The starting design is a 76-residue minibinder that lies edge to edge with a β-strand of its target, the urease accessory protein UreE from Alphaproteobacteria.

Target sequence: MMITLEFEARFLRRKRMLTDCGLPFIVDLPETVSLDAGDAFLLDDGRRVIVRAAAEPVVEIRHKNLAKIAWHIGNRHTPCEIRQDYLVIRRDHVLEDLLVRLGTTLAIAEAPFNPEGGAYGVGRTHGHAH

Starting design: MRLVIVKEISIKELPNGLLLVKIRYRPRGEKEVKEFRAIFARDNLDGAYYEGSERNREIVEELLEIAREKVKKYLQ

The predicted pose of the binder on its target:
């Protein structure tokens, strides 16, 4: 089974949810977790609900000195996806204005957003959803 | 030499002071006319937002340069 969630919806502790096909289940975790695409909830009956990242409004950021741009984004603690030739952030008017003024090129797009991972990793199985 | 044939180009000031350039173009060797839109800040023309269906990076870069030249002339 699958559930498709935008980035903000992937921070959960306790919530009633619906799979993509409409099956209800309850997430009831001991602590708030950040869900990555490919993570799964293990239901009490042994079924799995796999998380997919929904397409959402993002910008693709290009610049001749991408490392400098990534440093600026990091200073603002903004979740950032790192690709070979560009960076991705979710739409953020204040940061986008700064980036344009620094000479970046921003492509407006709808795409899954999978920021650089911290402690939560990719492909984890999260415990006990009902 | 050039990767696109420009059919139309226009520039418009937006209420927030940004500049919108629209380009109708045809990639060389293709039949379809496409649209490219770029938005520039007045204080640094290297920076832009852009949107369009074009996925070829060389064509996108050419369109951005064409748009920058339009903005430079407009701001003179």

The binder's fourth strand pairs with the target through backbone hydrogen bonds, from A48 to target T104 and L106 and from Y50 to target L106 and I108. Binder Y49 packs against target V100, L106 and I108, and Y50 against T105, L106 and A107. In the preceding loop, D43 forms a salt bridge with target R101, and N44 hydrogen-bonds to that arginine's backbone. Binder R57, in the first helix, rests against target R62 despite their like charges.

Every structure and every verdict on binding here comes from prediction, and none from measurement. Each variant is built on and compared with the reference, the best design so far. Mutations always refer to the binder.

L18F/E51P is predicted to be beneficial and becomes the reference. In the second strand, L18 had no steady target contact, whereas F18 packs on target R101, plausibly because the larger ring can reach the arginine. Position 51 only grazes target I108 as either residue. Binder G52 gains a backbone hydrogen bond to target I108, and binder R55 a salt bridge to target E60. Neither mutation can be credited alone.

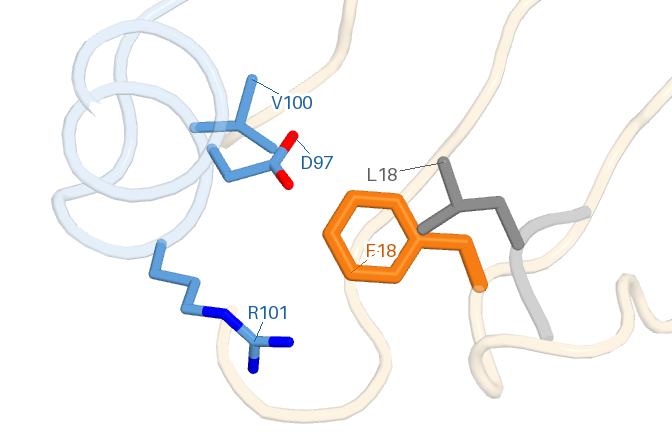
L18F beside target D97, V100 and R101, with the old side chain gray, the new one orange and target residues blue. In every panel, a dashed line is a polar contact in that particular model; the text goes by what most predictions agree on, which may be fewer bonds.

D46L/G47Y is predicted to be strongly deleterious, leaving no reliable binding pose. In the reference, loop residue D46 packs on target G103, and G47 lightly touches target V100, G103 and T104. A tyrosine may be too bulky for this approach to the paired strand, although the leucine could also contribute.

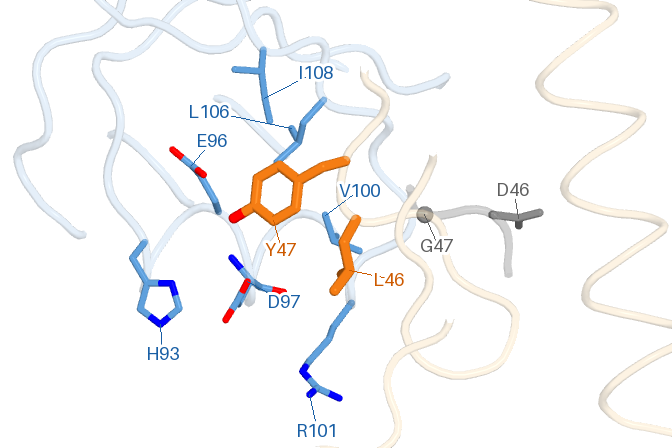
G47Y and D46L, overlaid on the reference pose, near target V100, R101 and L106.

For A48S/Y50L, the prediction is also strongly deleterious, and the binder cannot be placed with confidence. Both positions supply backbone hydrogen bonds to the target strand. Serine and leucine can still make such bonds, so the cost may lie in added polarity at 48, lost aromatic packing at 50, or both.

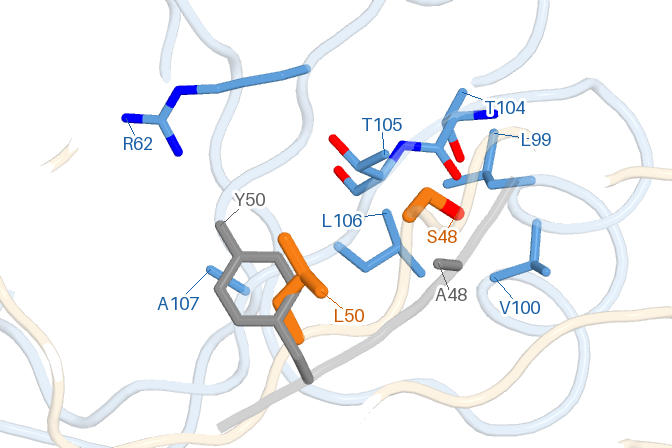
Y50L and A48S, overlaid on the reference pose, along target T104 to A107.

A41G/Y50Q has a strongly deleterious predicted effect, with no dependable pose. A41 makes only slight contact with target V100 and R101, but glycine may loosen its loop. Glutamine replaces the ring lying over target T105, L106 and A107 with a flexible polar chain.

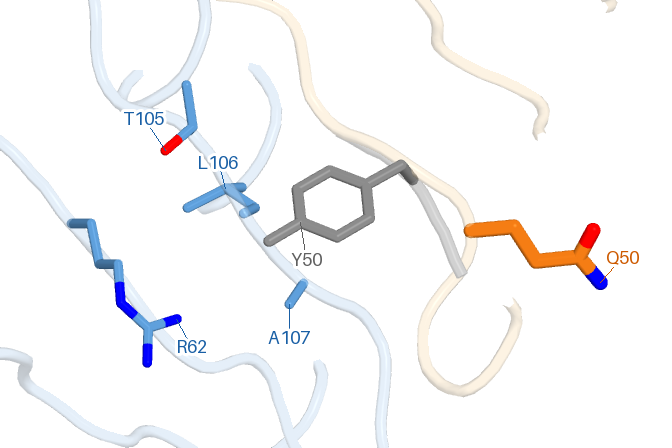
Y50Q, overlaid on the reference pose, near target R62 and T105 to A107.

The single mutation R55Q is predicted to be strongly deleterious, and the docking becomes uncertain. Neutral glutamine cannot keep this loop residue's salt bridge with target E60. The starting design docks without that bridge, however, so its loss is at most a partial explanation.

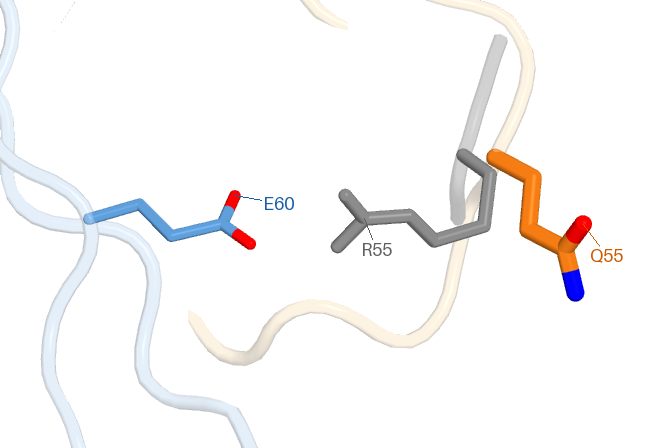
R55Q, overlaid on the reference pose, with target E60.

Y50L/P51S is predicted to be deleterious, though the binder stays docked. L50 still packs on target T105 and A107 and hydrogen-bonds to L106, but loses the packing on L106 and the backbone bond to I108. S51 has no steady contact. Also lost are the contacts from binder D46, G52 and R55 to target G103, I108 and E60, respectively. The end of the strand pairing appears to fray. Since leucine at 50 permits a pose here, A48S may have contributed to the earlier, larger loss.

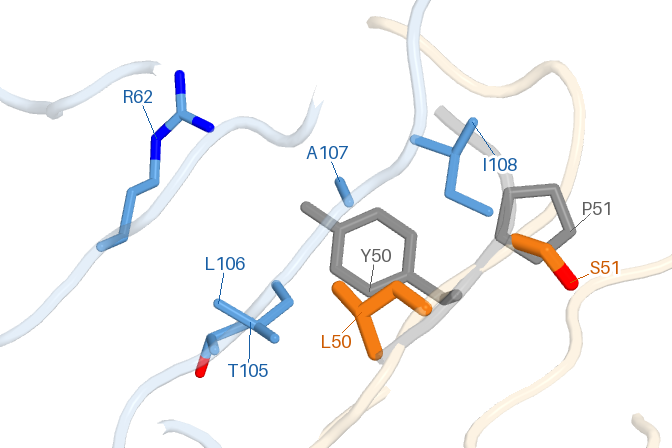
Y50L and P51S beside target R62 and T105 to I108.

R57K is predicted to be strongly deleterious, with no well-defined complex. Lysine keeps the positive charge next to target R62 but lacks arginine's flat guanidinium group. Such groups can stack despite their charge, which may be what suits arginine to this spot.

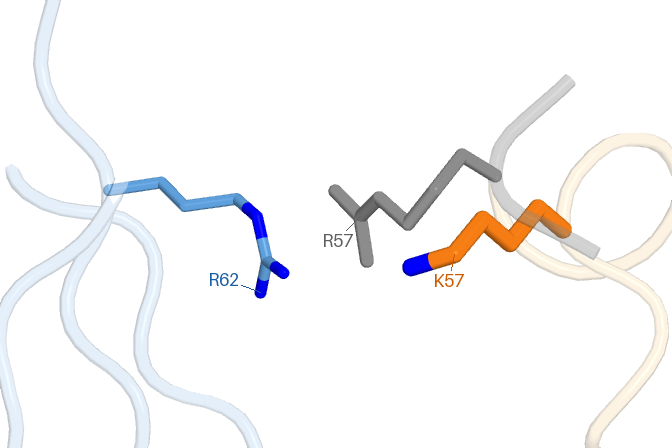
R57K next to target R62.

With F18I/R55E, the predicted effect is strongly deleterious and the pose unresolved. Isoleucine removes the ring that packs on target R101, while glutamate puts a negative charge where arginine paired with target E60. Either could account for the result.

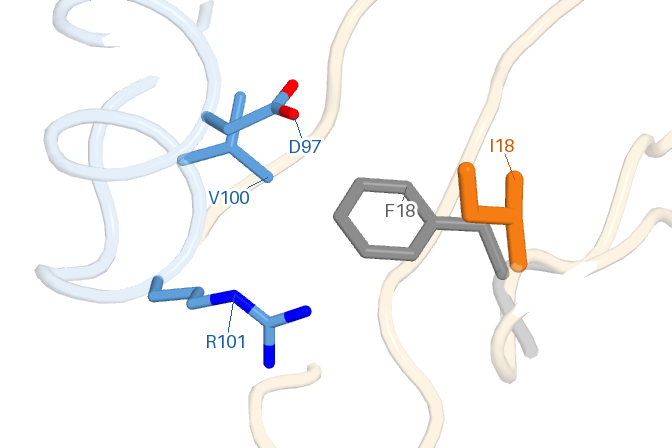
F18I, overlaid on the reference pose, near target D97, V100 and R101.

D46S/A48F is likewise predicted to be strongly deleterious and yields no trustworthy placement. Serine shortens and neutralizes the residue against target G103. Phenylalanine adds bulk where the binder backbone bonds to target T104 and L106, and might hold the strands apart.

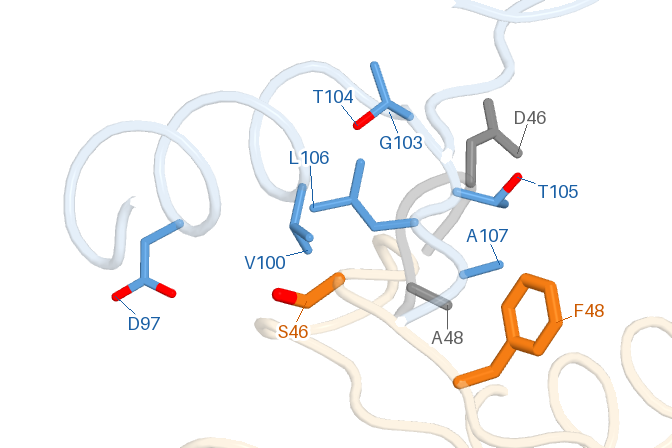
A48F and D46S, overlaid on the reference pose, near target V100 and G103 to A107.

The prediction for G47V/Y49D is strongly deleterious, again without a credible pose. Valine introduces a branched side chain close to target G103 and T104. Aspartate replaces the ring on target V100 and L106 with a charge, which is probably costly on so nonpolar a surface.

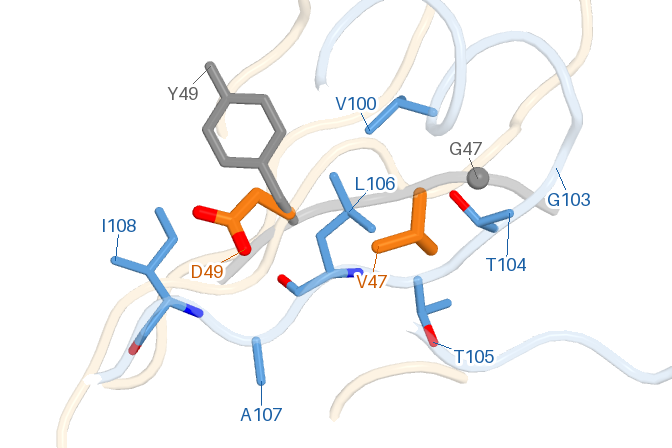
Y49D and G47V, overlaid on the reference pose, near target V100 and G103 to I108.

D43A/A48N is predicted to be strongly deleterious, and the binder finds no settled position. Alanine cannot form the salt bridge with target R101, and asparagine brings a larger, polar group into the paired strand. Serine, phenylalanine and asparagine at 48 all accompany large losses, but always alongside another mutation.

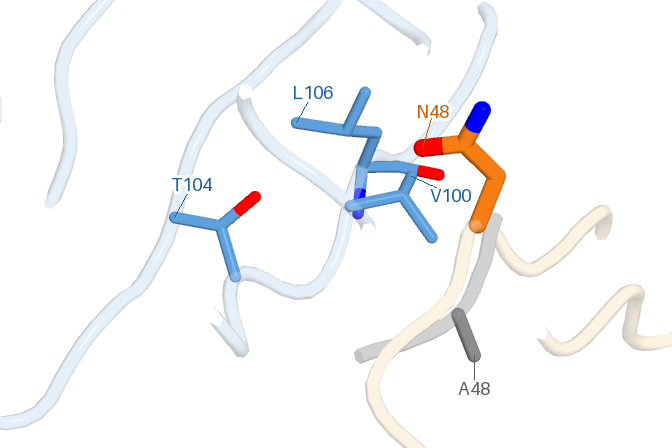
A48N, overlaid on the reference pose, with target V100, T104 and L106.

Y49L is predicted to be strongly beneficial and is carried forward in the new reference. In this fourth-strand position, tyrosine packed on target V100 and L106, whereas leucine packs on L106 and I108. Binder F18 now reaches target V100 as well. The compact aliphatic side chain seems to fit this hydrophobic patch better, and may leave room for F18 to settle closer.

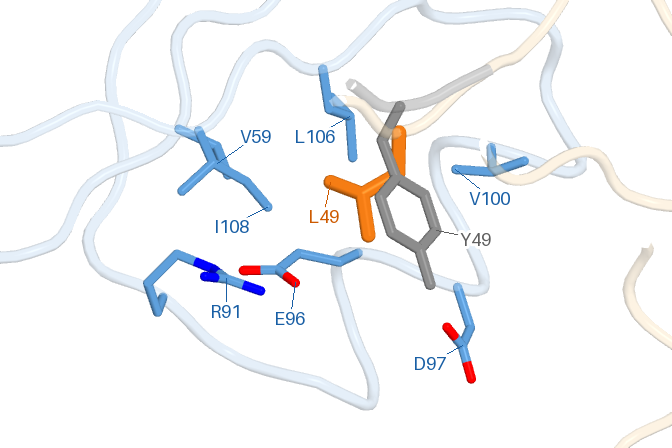
Y49L among target residues including V100, L106 and I108.

G47N alone is predicted to be strongly deleterious, with the pose no longer reliable. Glycine lies near target V100, G103 and T104, where a side chain may have no room, or the loop may need glycine's backbone freedom. Either reading fits the variants carrying tyrosine or valine here.

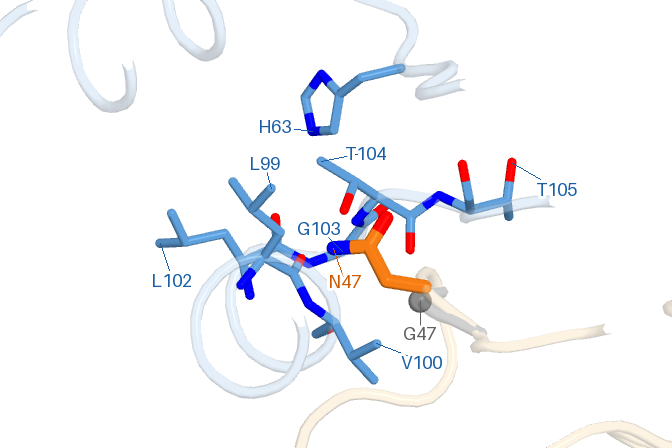
G47N, overlaid on the reference pose, near target V100, G103 and T104.

For A41P, the predicted outcome is strongly deleterious, and the binder shifts on the target. A41 packs on target R101 in the reference, but P41 only brushes target A67, and binder F18 loses its packing on target D97 and V100. Proline's constrained backbone may distort the loop that faces this target helix.

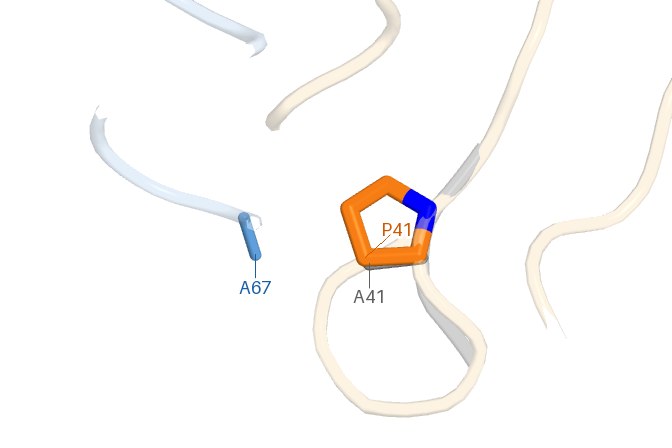
A41P near target A67, with the previous binder overlaid on the variant's pose.

L49A/R57H is predicted to be deleterious. A49 keeps contact with target L106 but no longer reaches I108, and H57 makes only glancing contact with target R62. Binder Y50 gains packing on target T105, while binder D46 and R55 lose their contacts with target G103 and E60. Both new side chains are shorter, and the thinner packing probably outweighs any relief of charge repulsion at 57.

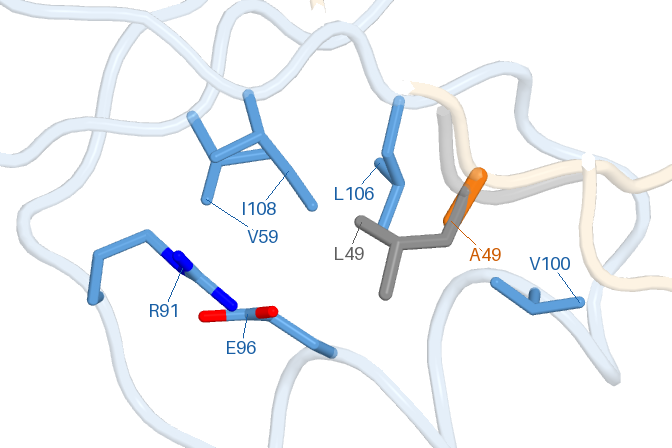
L49A among target residues including V100, L106 and I108.

F40T is predicted to be strongly deleterious and gives no convincing pose. F40, in the third strand, has only marginal contact with target V100, so the interface does not explain the result. The ring may instead support the binder's own fold.

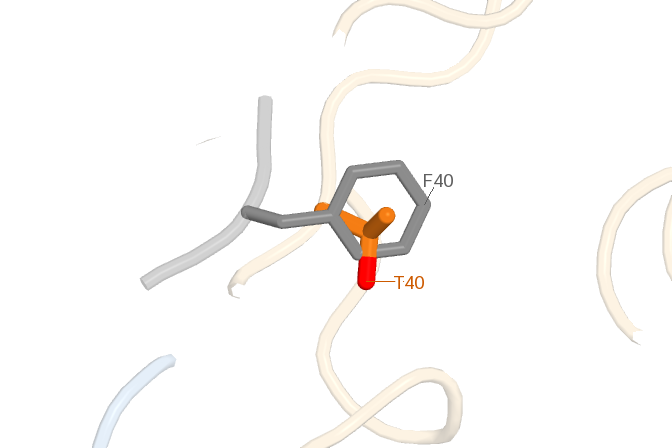
F40T, with no target residue close enough to be drawn.

D46E/P51E is predicted to be beneficial and becomes the reference. D46 packed on target G103, whereas the longer E46 lightly touches target K64, G103 and T105, perhaps gaining some attraction to the lysine, though no salt bridge is seen. E51 restores the starting residue and, like proline, just skims target I108. Binder Y50 gains packing on target T105. These modest contact changes do not show which mutation is responsible.

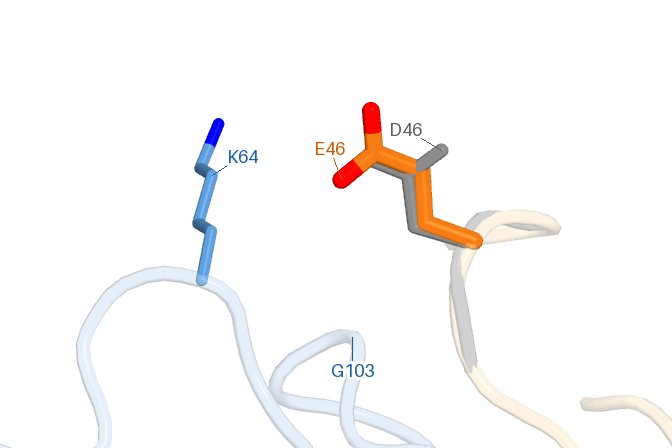
D46E beside target K64 and G103.

This last variant is the best overall. It differs from the start by L18F/D46E/Y49L, has a confidently modelled interface and is predicted to be a large improvement.

Final design: MRLVIVKEISIKELPNGFLLVKIRYRPRGEKEVKEFRAIFARDNLEGALYEGSERNREIVEELLEIAREKVKKYLQ

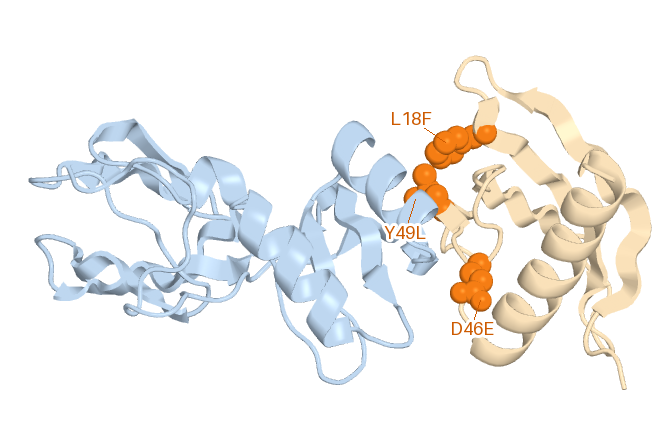
The final complex, with the target pale blue, the binder pale orange and side chains that differ from the start as orange spheres.

For this target, the predictions favor a binder strand that pairs with target T104 to I108 through the backbones of A48, Y50 and G52. Along it, they favor a small alanine at 48, leucine at 49 to cover target L106 and I108, and tyrosine at 50 over target T105 to A107. The target helix bearing D97, V100 and R101 is best met by an aromatic ring at binder position 18, with A41 and N44 against target R101 and an acidic D43 to pair with it. The predictions also favor an acidic residue at 46, while 51 accepts glutamate or proline.

Single mutations argue for keeping binder F40, A41, G47, R55 and R57, although the final interface does not rely on a salt bridge from R55. The changes to avoid are a side chain at 47, proline at 41 and lysine at 57. On the less direct evidence of double mutants, the predictions also disfavor bulk or polarity at 48, a charged or very small residue at 49, and loss of the ring at 50.